Designing a minibinder against a Bdellovibrio TetR family protein

The target, a TetR family transcriptional regulator C-terminal domain-containing protein from Bdellovibrio, has this sequence: MEKMNTAKVSELNGLQGIFGFLRLISKSVDSKRLGEHLRWLGTEAEDPKVRKKVASYFAETRRIFYRLTQEAIANRELKAGLDAEDLAMTLEALVQGSIFQFGFLNEKNIERHLTNRISSVLQPYLITRPAITTK

The starting design is a 64-residue minibinder: METVEQLLERAREKAKEEGYSPRQIKGLENIFNKDPEFLRELMAFADAKNAPLIATFILAFAEN

Predicted starting complex, target first:
């Protein structure tokens, strides 16, 4: 019940920031138009201007995940010694792959889908402390 | 606190600076008009993280 239902995504950092960012990404995916998005990628990706803008989007998404991952490590939410850059690349790739698969799956909630995928990948790296409150 | 109209104007200017076409910017405005809370969250995130309009990937390229 201690959910941050009034907290703004912009105020979140670290691990909470990663999931807040997923919420923003989820809102940018129109499930009714996802097929149009995927067809566009298949037909327009050879245009150099489109490729450059897509590459820039991937780079900026990685930068945001990198920053949030570094914060999560500094906050002791993720194990020390992780390669934050490699993890950020993995998270970004997983998000893109999950969105692509969502367009072919009979899933009803993109945010839950992304959250489940990212949670699964992060689980081995979470710091679990004895007698720590959950949630 | 910024009004929805003020946020739309800032979002338009930011998208223009980021190289979105007029058609893409109009598409973004249509989406923001349908969901002003999303616009507010997105702009606050961009300001706080010094980030581009990250959540516009699908929307911006759907107009190409």
């Amino acid at each position: 019940m201690e959910k941050m239902n009034t907290a703004k995504v912009s105020e979140l950092n670290g691990l909470q920031g990663i999931f807040g960012f997923l919420r923003l990404i989820s809102k940018s995916v129109d499930s009714k138009r996802l097929g149009e998005h995927l067809r566009w990628l298949g037909t327009e990706a050879e245009d150099p201007k489109v490729r450059k803008k897509v590459a820039s989007y991937f780079a900026e998404t990685r930068r945001i995940f990198y920053r949030l991952t570094q914060e999560a490590i500094a906050n002791r939410e993720l194990k020390a010694g992780l390669d934050a850059e490699d993890l950020a690349m993995t998270l970004e790739a997983l998000v893109q792959g999950s969105i692509f698969q969502f367009g072919f799956l009979n899933e009803k909630n993109i945010e839950r889908h992304l959250t489940n995928r990212i949670s699964s990948v992060l689980q081995p790296y979470l710091i679990t402390r004895p007698a720590i409150t959950t949630k | 606190m910024e009004t929805v109209e003020q946020l739309l104007e800032r979002a338009r200017e930011k998208a223009k600076e980021e190289g979105y076409s007029p058609r893409q910017i109009k598409g973004l405005e249509n989406i923001f008009n349908k969901d002003p809370e999303f616009l507010r969250e997105l702009m606050a995130f961009a300001d706080a993280k010094n980030a581009p309009l990250i959540a516009t990937f699908i929307l911006a390229f759907a107009e190409n």

The site is largely helical. On the target it combines nonpolar residues, including Phe21, Leu24, Ile25 and Ile64, with polar and charged ones such as Ser28, Glu60, Arg67 and Gln96. The binder meets it mainly through its third and fourth helices and the loop between them. All structures and outcomes here come from computation, and none reflects a measured affinity. Each candidate is built on and compared with the baseline, the best design so far.

The first candidate carries K49V. Binder Lys49 hydrogen-bonds to the backbone of target Leu12, while its own backbone bonds to target Arg67. The change is predicted to destabilize the complex severely, and no reliable binding pose emerges. Valine is short and has no side-chain donor, so losing the link to Leu12 is a likely cause.

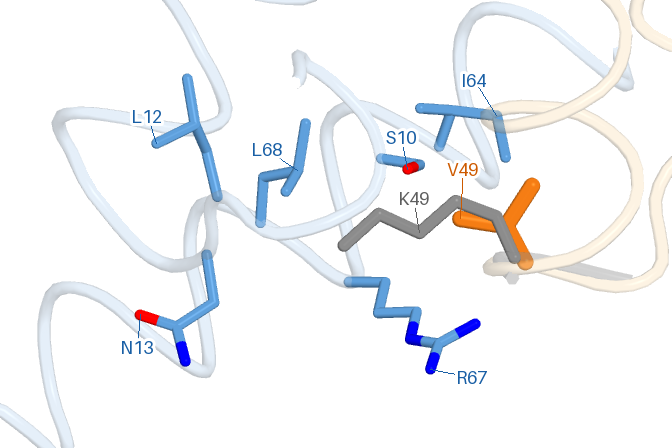
K49V overlaid on the baseline pose near target Leu12 and Arg67, with the old side chain gray, the new one orange and target residues blue. In every panel, a dashed line is a polar contact in that particular model; the discussion ignores those that don't recur across predictions.

The next combines E18D, F38L and A62K. Binder Glu18 makes a backbone hydrogen bond to target Lys53, Phe38 lies against target Lys27 and Ser28, and Ala62 grazes target Arg33. This is a poorer predicted binder, with an uncertain placement. Leucine may cover less surface than the ring, and lysine may repel Arg33, but the effects cannot be separated.

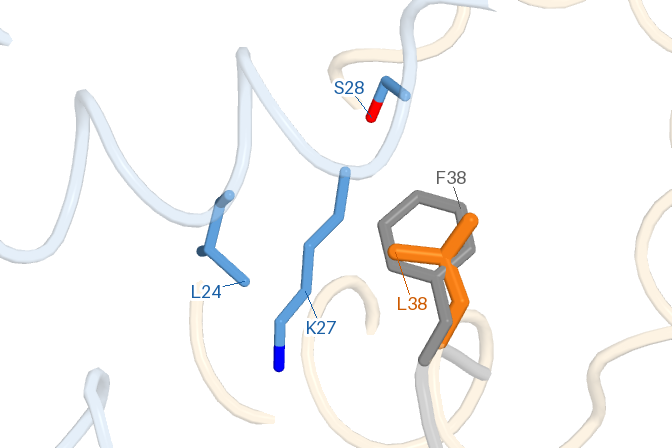
F38L beside target Leu24, Lys27 and Ser28.

F45A, K49E and E63N are tried together. Binder Phe45 nestles among target Val9, Phe21, Leu24 and Ile64, Lys49 bonds to target Leu12 and Arg67, and Glu63 only brushes target Arg33. The set is computed to be highly unfavorable and yields no dependable pose. Alanine probably leaves a hydrophobic hollow unfilled, and glutamate cannot donate lysine's hydrogen bond.

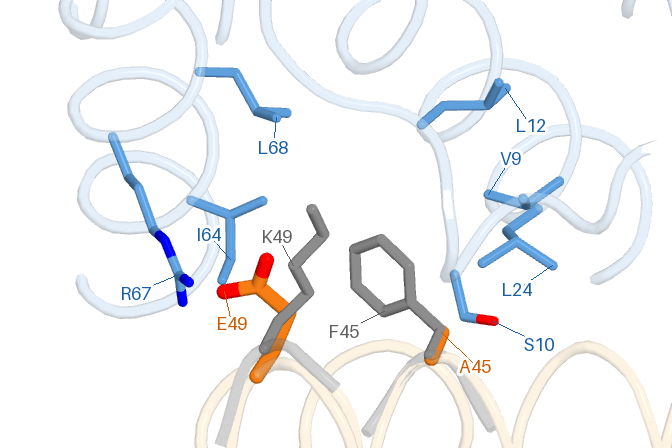
K49E and F45A overlaid on the baseline pose, near target Val9, Leu12, Leu24, Ile64 and Arg67.

Another candidate has A48S, A55L and F57D. Binder Ala48 touches target Ser10, the Ala55 backbone bonds to target Ser28, and Phe57 rests on target Val54 and Tyr57. Predicted binding is essentially unchanged, so the baseline stays. Ser48 adds a hydrogen bond to the Ser10 backbone, Leu55 reaches target Phe21 and Leu24, and Asp57 retains only Tyr57. These gains may offset losses, which include binder Ile54's contact with Phe21.

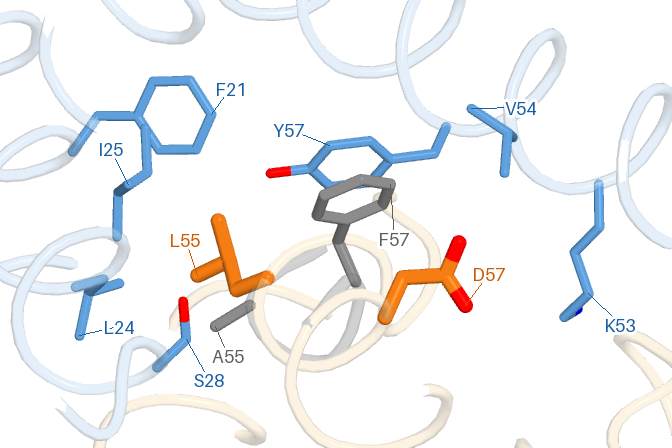
F57D and A55L near target Phe21, Leu24, Val54 and Tyr57.

I58Y and E63Y replace two loosely engaged residues: binder Ile58 skims target Ser28, Val29 and His37, and Glu63 skims target Arg33. The pair is predicted to improve binding and becomes the baseline. Tyr58 hydrogen-bonds to target Gln96 and leans on target Ile99, whereas Tyr63 finds no lasting partner. The longer reach of Tyr58 is a plausible explanation, though it is not tested alone.

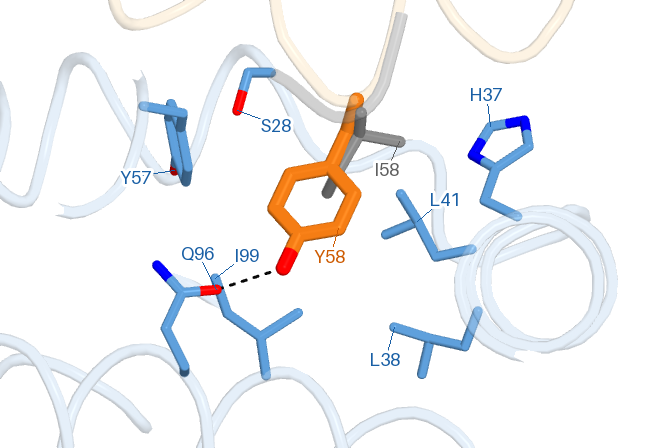
I58Y with target Ser28, His37, Gln96 and Ile99.

Next come I54K, F61L and N64S. Binder Ile54 now contacts target Phe21, Tyr57, Glu60 and Thr61, Phe61 contacts target Leu41 and Val50, and Asn64 lightly meets target Trp40. The result is a better predicted binder, and all three changes are kept. The pose shifts: Lys54 lies along target Tyr57 and Glu60, Leu61 meets Tyr57, Ser64 has no stable contact, and binder Phe38 gains target Leu24 and Ser28. A positive charge may suit the neighborhood of Glu60, but the shift obscures the cause.

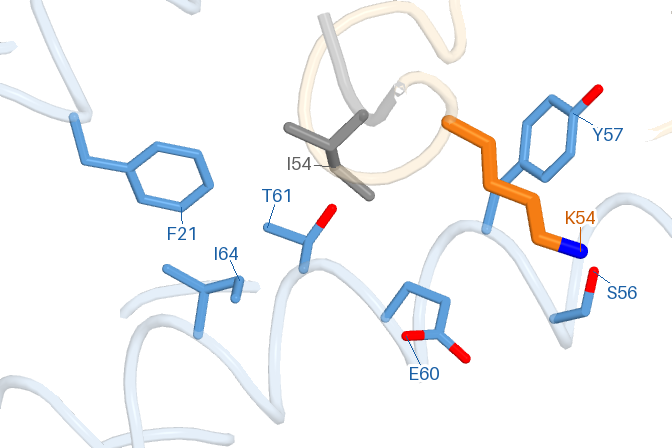
I54K among target Phe21, Tyr57, Glu60 and Thr61.

A46L is paired with T56F. Binder Ala46 has no consistent target contact, while Thr56 touches target Leu24 and Ile25 and bonds through its backbone to target Ser28. These changes are predicted to stabilize the complex and join the baseline. Phe56 keeps those interactions and also presses against target Phe21 and Ser28, while Leu46 stays clear of the target. The ring probably fills this nonpolar patch better than threonine does.

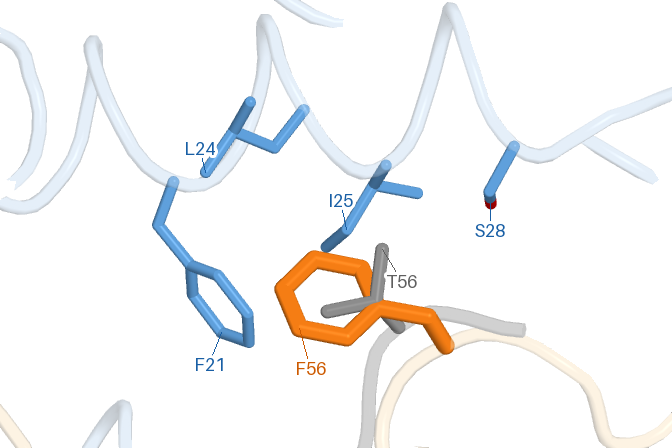
T56F against target Phe21, Leu24, Ile25 and Ser28.

The following candidate carries Y20L and F56A. Binder Tyr20 rests on target Tyr57, and Phe56 covers the patch just described. Together they are predicted to diminish binding sharply. Leu20 hardly reaches Tyr57, and Ala56 keeps only the backbone bond to target Ser28. This fits a need for nonpolar bulk at position 56, although Y20L may share the cost.

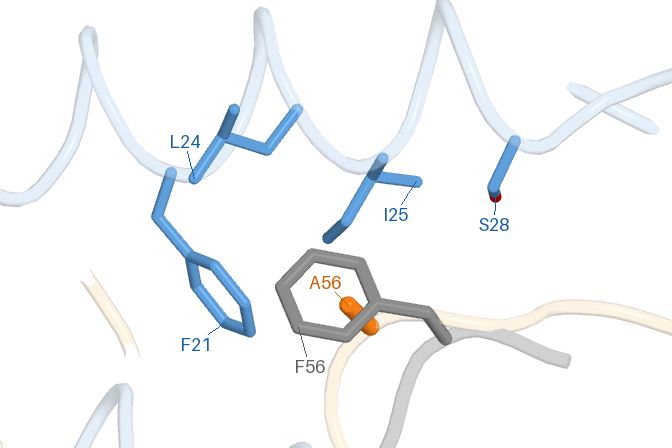
F56A with target Phe21, Leu24, Ile25 and Ser28.

L42F and A48L enlarge binder Leu42, which grazes target Leu24, and Ala48, which sits on target Ser10. The combination is computed to be unfavorable. Phe42 remains a marginal contact, and Leu48 moves to target Leu12. Despite new interactions, including a salt bridge from binder Lys49 to target Glu71, Phe56 loses its bond to target Ser28. The added bulk may nudge the binder out of place.

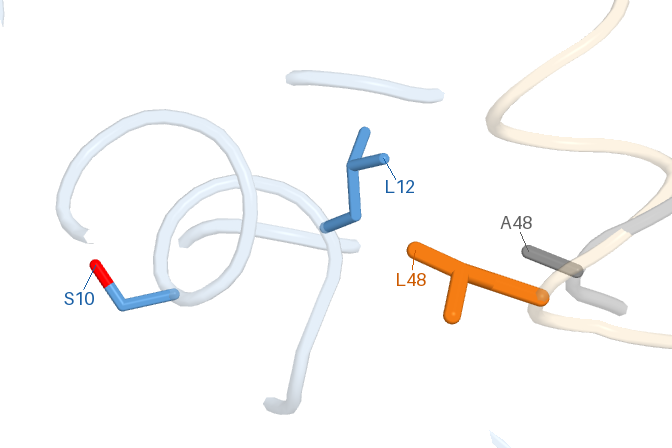
A48L beside target Ser10 and Leu12.

Consider A55N with F56K. Binder Ala55 touches target Glu60 and makes a backbone bond to target Thr61, and Phe56 lies on target Phe21, Leu24, Ile25 and Ser28. This is a much poorer predicted binder, for which no convincing pose is found. Burying a charged lysine among nonpolar residues is probably costly, and the asparagine may contribute too.

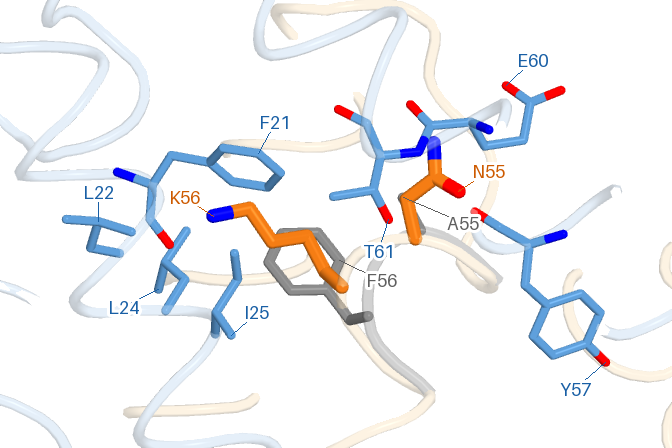
A55N and F56K overlaid on the baseline pose, near target Phe21, Leu24, Ile25, Glu60 and Thr61.

A51G removes the methyl group with which binder Ala51 touches target Ile64. On its own, it is predicted to impair binding greatly. Gly51 has no persistent contact, and although some polar interactions appear elsewhere, binder Tyr20, Ala48 and Phe56 each give up a target partner. Glycine probably both leaves a gap and loosens the loop.

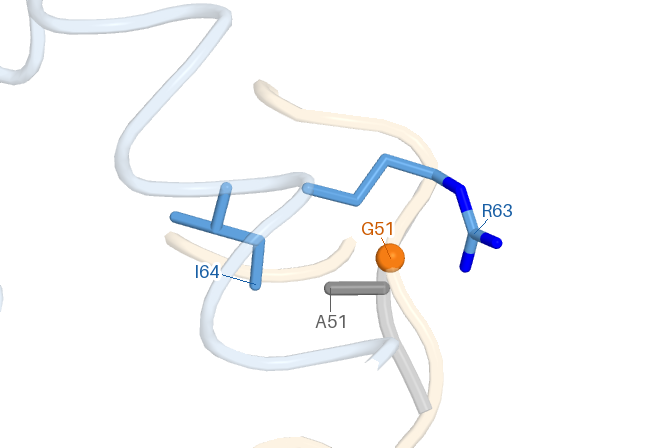
A51G near target Arg63 and Ile64.

A51V alters the same contact with target Ile64, accompanied by L42A, where the binder's leucine lies at the edge of target Leu24. The pair is predicted to destabilize the complex markedly. Val51 still meets Ile64 and Ala42 still grazes Leu24, but binder Ala55, Phe56 and Tyr58 lose contact with target Glu60, Ser28 and Leu41, respectively. Branched valine may crowd the loop, or trimming Leu42 may weaken the binder's own packing.

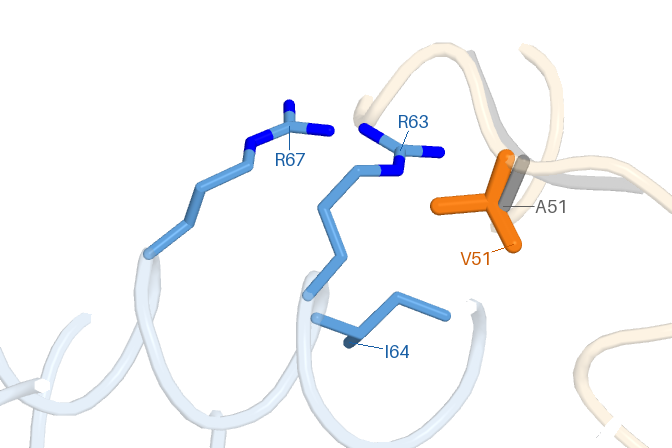
A51V near target Arg63, Ile64 and Arg67.

Y63F takes the hydroxyl from binder Tyr63, which in this baseline lies against target His37. The change is computed to be about neutral and is not retained. Phe63 makes the same contact, suggesting that the hydroxyl adds little.

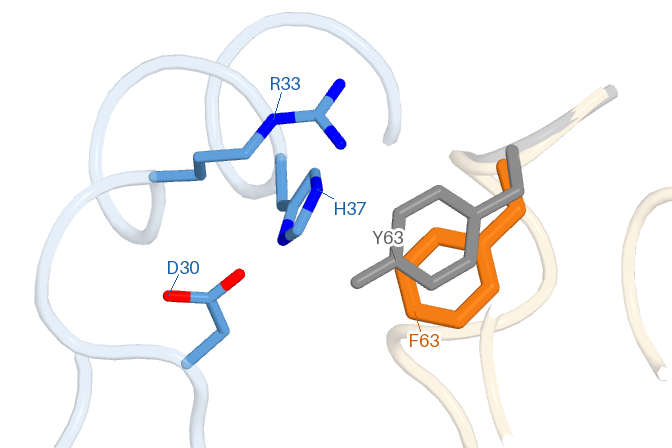
Y63F beside target Asp30, Arg33 and His37.

K49I and N50W alter neighboring binder residues. Lys49 bonds to target Leu12 and Arg67, while Asn50 is only loosely in touch with target Arg63 and Arg67. The candidate is a far poorer predicted binder and has no well-defined pose. Isoleucine, like valine and glutamate, lacks a side-chain donor for the Leu12 backbone, and the bulky tryptophan may add to the problem.

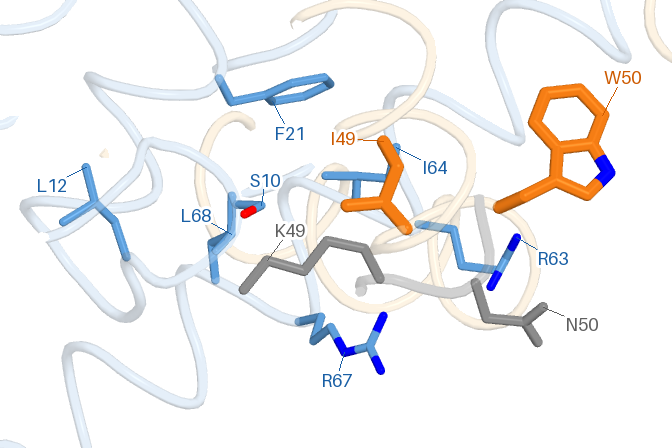
K49I and N50W overlaid on the baseline pose, near target Leu12, Arg63 and Arg67.

F38L returns, now with F45Y. Binder Phe38 spans target Leu24, Lys27 and Ser28, and Phe45 sits among target Val9, Phe21, Leu24 and Ile64. These changes are predicted to diminish binding. Leu38 holds only Lys27, and Tyr45 exchanges Ile64 for target Ser10. Reduced coverage at position 38 and a hydroxyl in a greasy hollow could each be responsible.

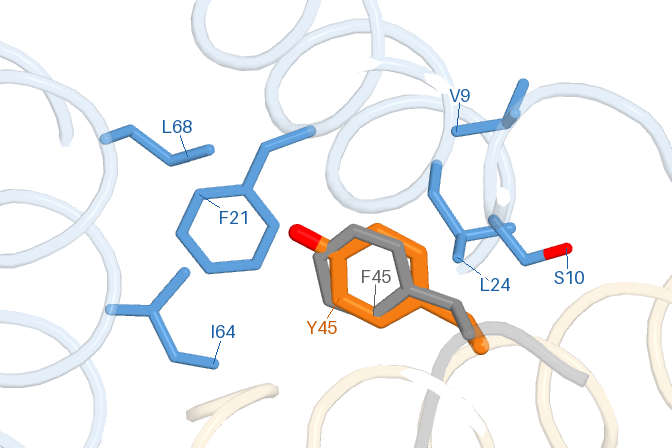
F45Y among target Val9, Ser10, Phe21, Leu24 and Ile64.

F57P replaces binder Phe57, which now contacts target Ser28 at the start of the fourth helix. It is predicted to boost binding and enters the baseline. Pro57 tucks against target Tyr57 and Phe58, binder Tyr58 gains target Val29 and Ile99, and Leu59 gains target Ser28. Some interactions go, including Phe56's backbone bond to Ser28. Proline is well suited to a helix's first turn, and its rigidity may seat this helix better.

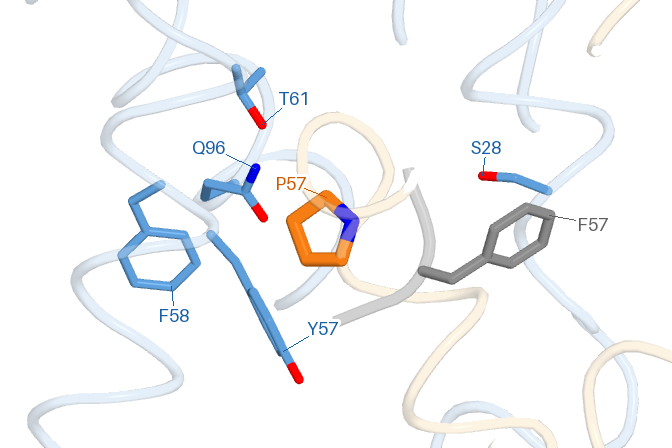
F57P with target Ser28, Tyr57 and Phe58.

R23K, Y58F and L61F are made together. Binder Arg23 has no regular target contact, Tyr58 touches target Val29, Leu34 and Ile99 and bonds to target Gln96, and Leu61 touches target Leu41. Predicted binding stays about level, and the baseline is unchanged. Lys23 remains unengaged, and Phe58 trades the hydrogen bond for contact with target Leu38. Phe61 adds target Val54 and Tyr57 and a backbone bond to target His37, which may compensate for the lost hydroxyl.

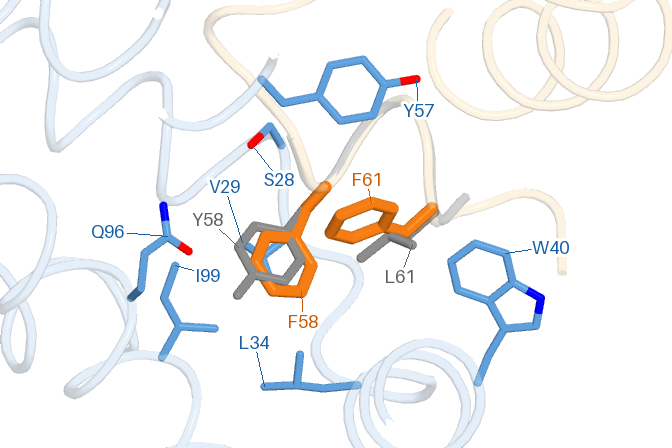
Y58F and L61F near target Val29, Leu34, Tyr57, Gln96 and Ile99.

Q24N and L59Y change binder Gln24, which brushes target Tyr57, and Leu59, which rests on target Ser28. The pair is predicted to impair binding. Asn24 loses touch with the target, Tyr59 only skims Ser28, and binder Pro57 parts from target Phe58. The larger ring may fit poorly here, though neither change is isolated.

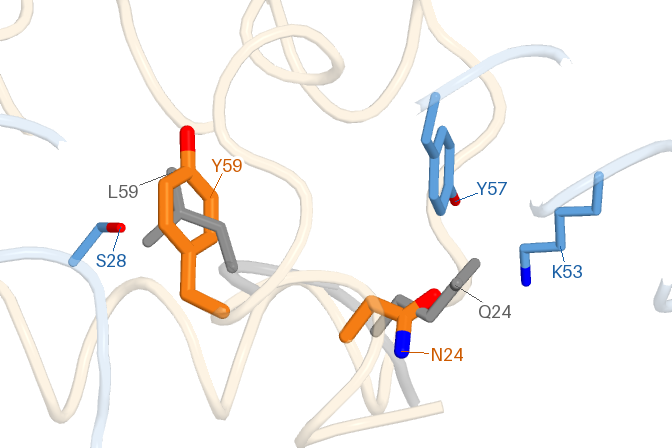
L59Y and Q24N near target Ser28, Lys53 and Tyr57.

The best design overall is the baseline reached with F57P, which also carries A46L, I54K, T56F, I58Y, F61L, E63Y and N64S. It is a far better predicted binder than the start, and its interface is modelled with confidence. Its sequence is: METVEQLLERAREKAKEEGYSPRQIKGLENIFNKDPEFLRELMAFLDAKNAPLKAFPYLALAYS

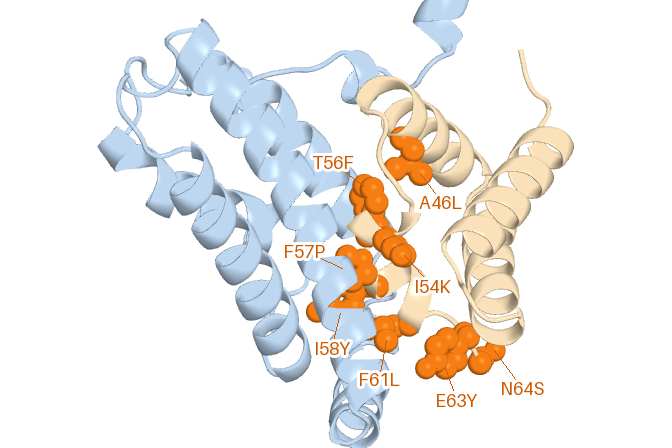
The final complex, with the target pale blue, the binder pale orange and side chains that differ from the start shown as orange spheres.

For this target, the predictions favor an aromatic core. Binder Phe45 and Phe56 converge on target Phe21 and Leu24, with Phe38 alongside on target Leu24, Lys27 and Ser28. At the edges, they favor binder Lys49 reaching the backbone of target Leu12, and the design retains a salt bridge from binder Glu41 to target Lys27. Binder position 51 does best with alanine against target Ile64, and position 48 appears to suit a small residue. Lys54 is accommodated beside target Glu60. Proline at binder position 57 is favored, followed by an aromatic residue at 58 facing target Val29, Leu34 and Ile99. Binder positions 61 and 63 appear more permissive.

The predictions argue most directly against valine at binder position 49 and glycine at 51, each tested alone. Evidence from combined changes also discourages glutamate or isoleucine at 49, smaller side chains at 38, 45 or 56, a charge at 56, a hydroxyl at 45, and extra bulk at 48, 51 or 59.